Researcher: A tryptophan sits in a loop at this site on the target, an L,D-transpeptidase from Actinomycetes, and the binder is an antibody Fv.

Target: MSPCPRTAAACVDLDGNRTWLQSGGRLSYGPVRMSHGKAGWETPRGTFQVTRKVRHEVSRLFNNAPMPYSVYFVGGIAFHEGDPTSASHGCIRLDQPAAATYFDRLHVGDTVVVF

Starting design: VH: EVQLVQSGAEVKKPGESLKISCQAFGYTLTYASVEWIRQMPGQGLEWIGLIRPYSGKANYNENFKGQATLSADKSSSTAYLQWSSLKASDTAMYFCARLVFDYEVLTFRSYWGQGTMVTVSS VL: DVVMTQTPLSLPVTPGEPASISCTSGQSLVDDEGFTLLHWYLQKPGQSPKLLIYKVSDRASGVPDRFSGSGSGTDFTLKISRVEAEDVGVYFCSQATYEPRTFGQGTKLEIK

What meets that tryptophan?

Modeller: Trp41 lies among aromatic rings from both chains, while acidic VL residues face Lys38, His89 and Arg93. Antibody residues carry VH or VL and are numbered sequentially along each chain; unprefixed residues are the target's. All structures and outcomes here are computed, and none is backed by experiment. The reference is the best design so far.

Researcher: Does VH p.Arg52Asn + VL p.Phe35Asn make this a weaker binder?

Modeller: Yes, it is predicted to be weaker. VH Arg52 loses its hydrogen bond to the Gly37 backbone. VL Asn35 keeps Phe62 and His89 but loses Trp41 and Asn63, probably because a small amide cannot cover what a ring does.

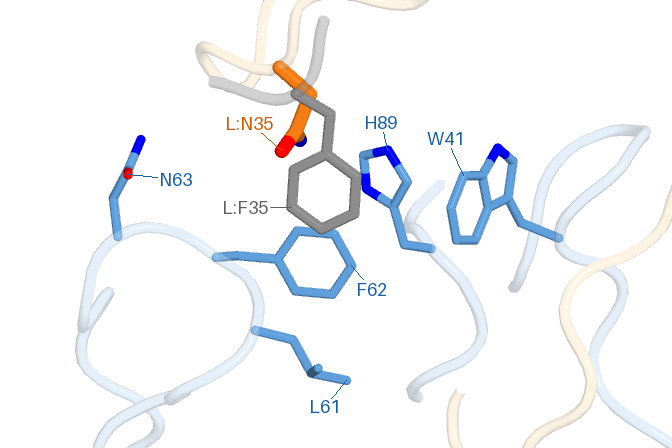
VL p.Phe35Asn near Trp41, Phe62 and His89, with the old side chain gray, the new one orange and target residues blue. The close-ups each come from a single predicted structure, whose polar contacts are dashed; the discussion ignores those that don't recur across predictions.

Researcher: Does VH p.Tyr103Ser + VH p.Phe108Tyr reduce affinity?

Modeller: Yes, predicted affinity falls sharply, and no reliable binding arrangement emerges. In the reference, both CDR-H3 rings touch Trp41, and VH Tyr103 also reaches Pro44, Ile77 and Gly90. Losing that ring is the likelier cause, though the edits come together.

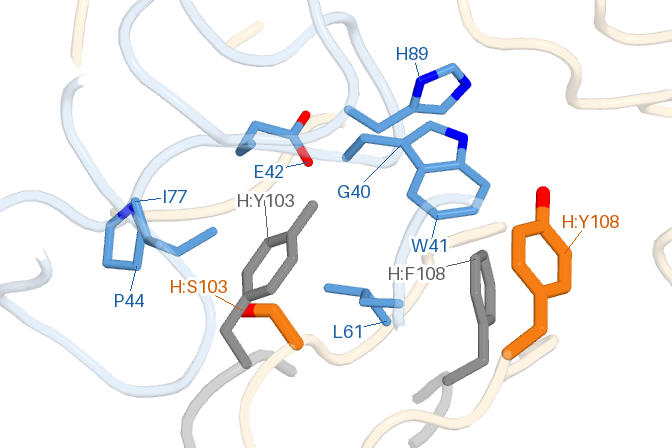
VH p.Tyr103Ser + VH p.Phe108Tyr near Trp41, Pro44 and Ile77.

Researcher: Would you expect VH p.Leu99Tyr + VH p.Phe101Ser to destabilise the complex?

Modeller: Yes, it is likely destabilised. VH Tyr99 only grazes the target. VH Ser101 still hydrogen-bonds to Gly40 and touches Trp41, but presumably covers less of it. The salt bridge from VL Asp32 to Lys38 also goes.

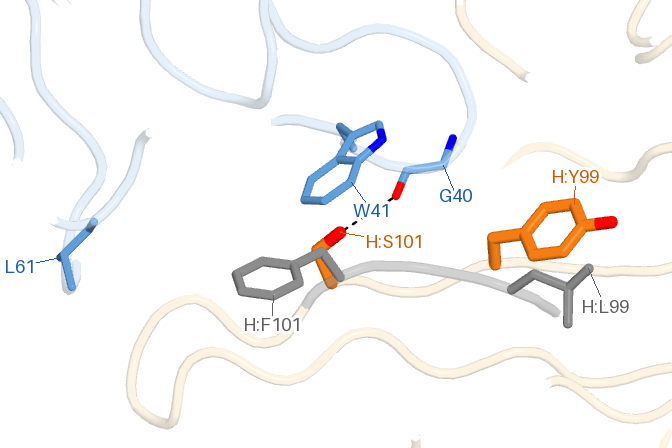
VH p.Leu99Tyr + VH p.Phe101Ser near Gly40, Trp41 and Leu61.

Researcher: Where does VH p.Arg52Asn + VH p.Val100His stand?

Modeller: About level with the reference, by prediction. The Gly37 bond goes again, while VH His100 settles against Gly40. Either that compensates, or the earlier setback owes more to losing VL Phe35.

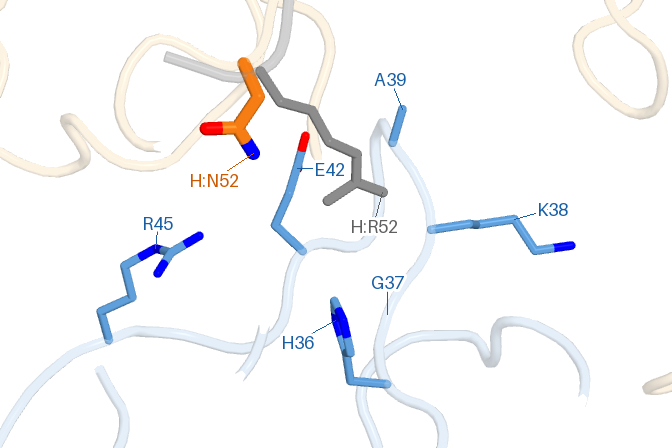
VH p.Arg52Asn near Gly37, Ala39 and Arg45.

Researcher: How do you rate VH p.Leu106Ile + VL p.Asp31Glu for binding?

Modeller: Harmful, most likely. VH Ile106 gains contact with Leu61, and VL Glu31 keeps the links to Lys38 and His89. However, VL Asp32 loses its Lys38 salt bridge and VL Glu33 its bond to the His89 backbone, so the longer acid may unsettle its CDR-L1 neighbours.

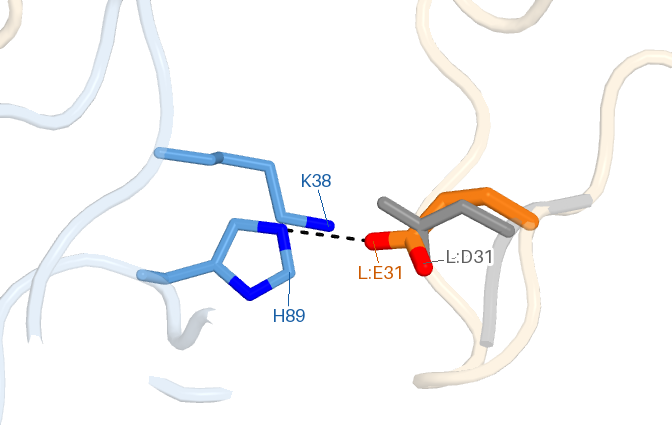
VL p.Asp31Glu beside Lys38 and His89.

Researcher: Does VH p.Tyr54Phe + VH p.Tyr103Phe weaken binding?

Modeller: No, predicted binding is stronger, and this becomes the reference. VH Phe54 still rests on Arg45. VH Phe103 keeps Trp41, Pro44, Ile77 and Gly90 but gives up hydrogen bonds to the Trp41 and His89 backbones. Those bonds may not repay the cost of burying a hydroxyl, though the contacts alone don't explain the gain.

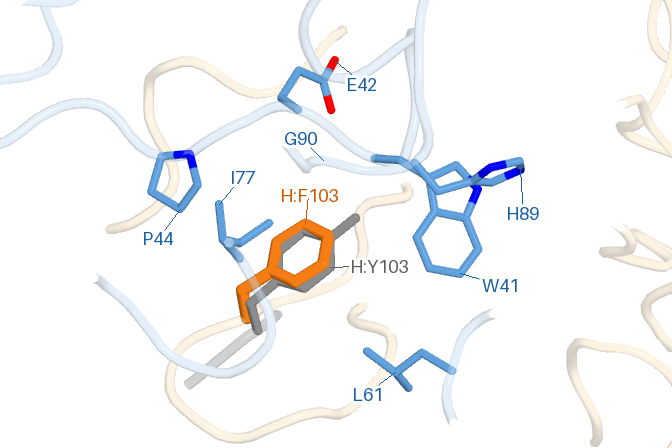
VH p.Tyr103Phe among Trp41, Pro44, Ile77 and Gly90.

Researcher: Does VH p.Glu104Tyr + VL p.Leu37Asp lower affinity?

Modeller: No, it raises predicted affinity, and both edits carry forward. VH Glu104 hardly reaches Phe48 and Val74, whereas tyrosine lies against both and Pro44, a plausible match for a nonpolar patch. VL residue 37 trades Trp41 contact for a Lys38 salt bridge and a His89 hydrogen bond, taking over from VL Asp31. The Arg93 salt bridge passes from VL Glu33 to VL Asp32, which also sits near the like-charged Asp83. Either edit could drive the gain.

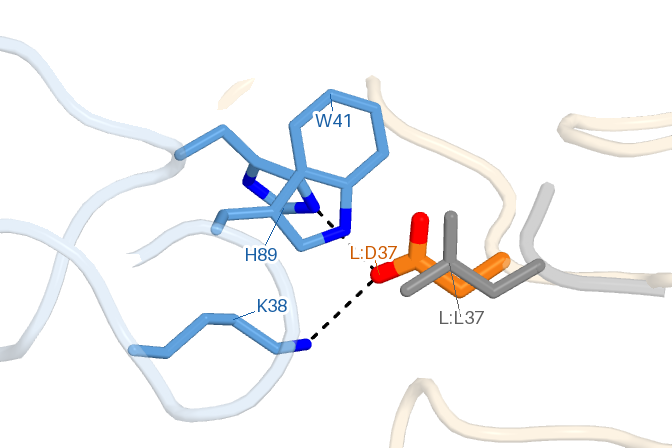
VL p.Leu37Asp near Lys38, Trp41 and His89.

Researcher: Would you expect VH p.Tyr31Asp + VH p.Tyr104Asp to make the complex less stable?

Modeller: Yes, that is the prediction. VH Asp31 loses Pro44 and just brushes Glu42, another acid. VH Asp104 has no lasting target contact. Short, charged side chains seem poor substitutes for rings on these surfaces.

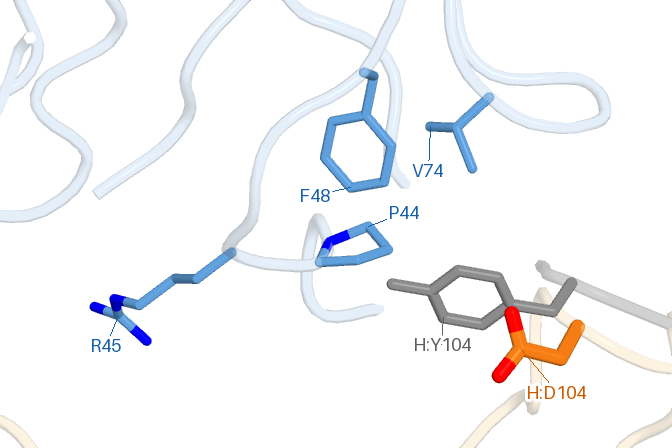
VH p.Tyr104Asp near Pro44, Phe48 and Val74.

Researcher: Where does VH p.Phe103Pro + VH p.Phe108Gln stand against the reference?

Modeller: Behind it in predicted binding. VH Pro103 keeps Ile77 and gains a backbone bond to Gly76, but loses Trp41, Pro44 and Gly90. VH Gln108 still touches Trp41 and bonds to Gly40, while VH Phe101 loses its own Gly40 bond. The new polar contacts apparently cannot replace the rings.

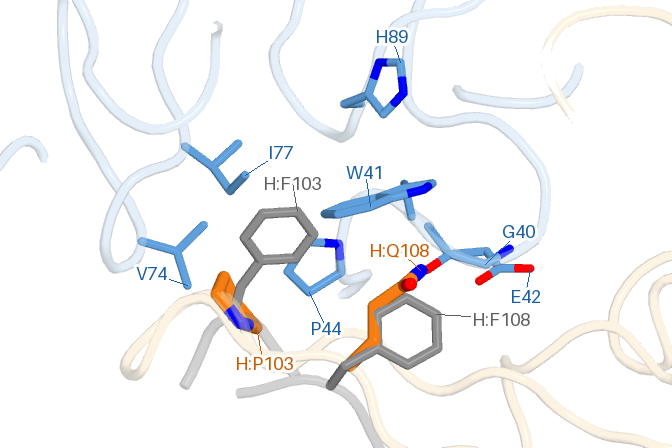
VH p.Phe103Pro + VH p.Phe108Gln near Gly40, Trp41 and Ile77.

Researcher: Rate VH p.Phe101Tyr + VL p.Glu33Asp for binding.

Modeller: Neutral, most likely, so the reference stays. VH Tyr101 keeps Gly40 and Trp41 but loses Leu61. VL Asp33 makes less contact with Ser88 and His89, yet takes the Arg93 salt bridge from VL Asp32, which leaves Asp83. These trades may cancel.

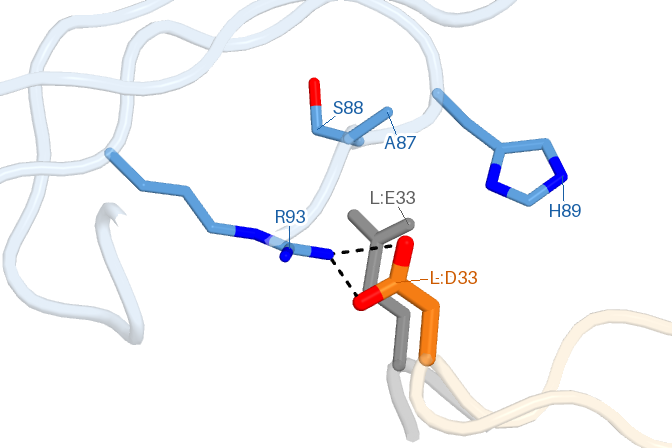
VL p.Glu33Asp near Ser88, His89 and Arg93.

Researcher: Does VH p.Leu50Val + VL p.Gly34Arg give a weaker binder?

Modeller: Yes, weaker by prediction. VH Val50 still meets Ala39, and VL Arg34 keeps the Asn63 bond while adding Asn64 and Ala65. But VH Tyr31 loses Glu42 and Pro44, and VH Tyr104 loses Pro44, so local gains may cost fit elsewhere.

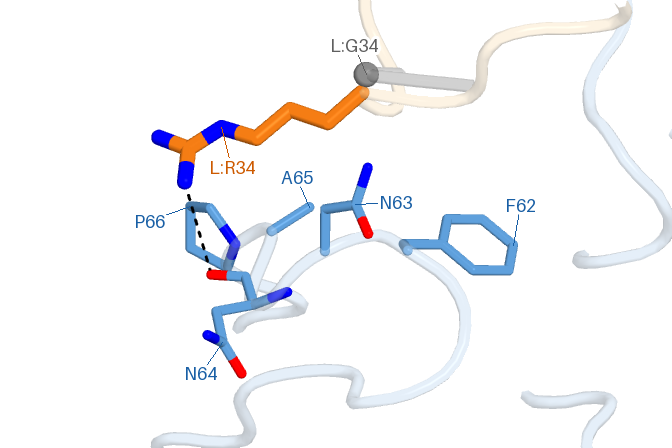
VL p.Gly34Arg near Asn63, Asn64 and Ala65.

Researcher: Does VH p.Phe54Tyr + VL p.Phe35Tyr reduce affinity?

Modeller: No, predicted affinity is about the same, and neither edit is kept. Either ring at VH 54 lies against Arg45. VL Tyr35 holds Phe62 and His89, exchanging Trp41 and Leu61 for Asn63 and Ala65. Since restoring VH Tyr54 shows no clear cost here, the earlier gain may owe more to VH Phe103.

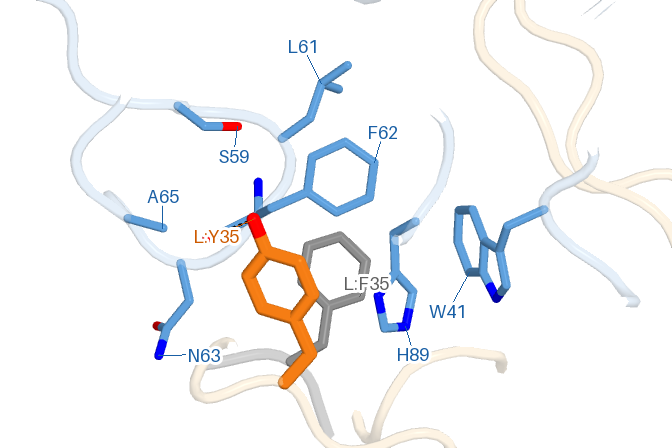
VL p.Phe35Tyr near Trp41, Phe62, Asn63 and His89.

Researcher: Would you expect VH p.Ala32Gly + VL p.Phe35Ile to destabilise the complex?

Modeller: Yes, it is likely less stable. VH residue 32 only skims Glu42 either way. VL Ile35 loses Trp41 and Leu61 without the new contacts tyrosine finds, which suggests a ring's reach matters beyond hydrophobicity. Glycine could also loosen CDR-H1, where VH Tyr31 swaps Glu42 for Arg45.

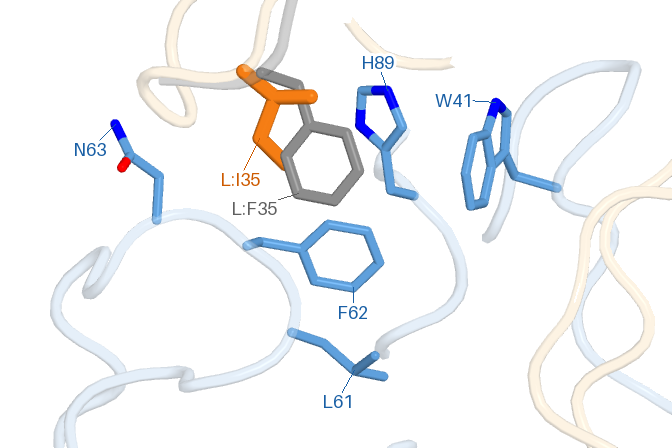
VL p.Phe35Ile near Trp41, Leu61, Phe62 and His89.

Researcher: How does VH p.Ser55Lys + VH p.Tyr104Trp compare with the reference?

Modeller: It is predicted far behind. VH Lys55 presses against Asp15, which serine scarcely reaches, but forms no salt bridge. VH Trp104 keeps Pro44, Phe48 and Val74, while VH Tyr31 slips from Glu42 and Pro44 to Arg45. Extra bulk at either position may shift the fit.

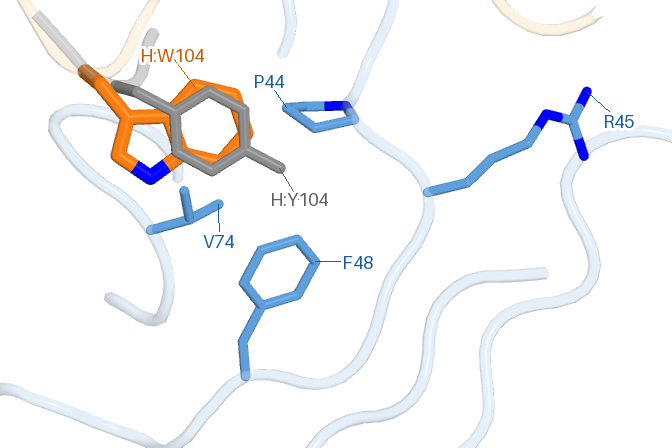
VH p.Tyr104Trp beside Pro44, Phe48 and Val74.

Researcher: How would you rate VH p.Leu50Ile + VH p.Ser55Leu?

Modeller: Very harmful to binding, most likely. VH Ile50 nearly loses Ala39, VH Leu55 meets Asp15, and VH Tyr31 slips the same way. Both designs enlarging VH Ser55 fare much worse, which suggests crowding there, though neither isolates it.

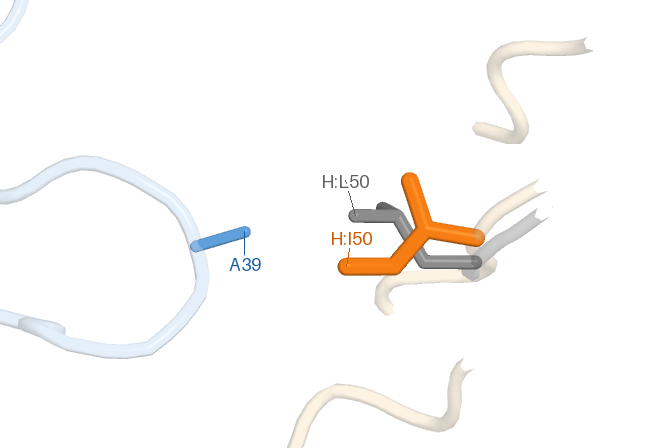
VH p.Leu50Ile beside Ala39.

Researcher: Which design is best overall?

Modeller: The one with VH p.Tyr54Phe + VH p.Tyr103Phe + VH p.Glu104Tyr + VL p.Leu37Asp. Its predicted binding is far better than the start's, with moderate confidence in the interface.

Final design: VH: EVQLVQSGAEVKKPGESLKISCQAFGYTLTYASVEWIRQMPGQGLEWIGLIRPFSGKANYNENFKGQATLSADKSSSTAYLQWSSLKASDTAMYFCARLVFDFYVLTFRSYWGQGTMVTVSS VL: DVVMTQTPLSLPVTPGEPASISCTSGQSLVDDEGFTDLHWYLQKPGQSPKLLIYKVSDRASGVPDRFSGSGSGTDFTLKISRVEAEDVGVYFCSQATYEPRTFGQGTKLEIK

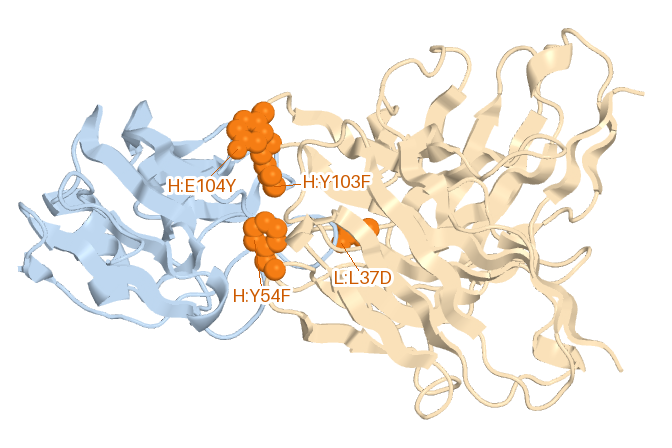
The final complex, with the target pale blue, the binder pale orange and side chains that differ from the start as orange spheres.

Researcher: What does this target want from a binder?

Modeller: The predictions favor aromatic rings around Trp41 and its neighbours: phenylalanine at VH 103 and 108, and phenylalanine or tyrosine at VH 101 and VL 35. They favor tyrosine at VH 104 against Pro44, Phe48 and Val74, and at VH 31 against Glu42 and Pro44. Acids at VL 32, 33 and 37 suit Lys38, His89 and Arg93.

They disfavor replacing those rings with small or nonaromatic side chains, enlarging VH Ser55 or changing VH Leu50, and they caution against added contacts that displace VH Tyr31. Because the edits come in pairs, each single-position preference remains an inference.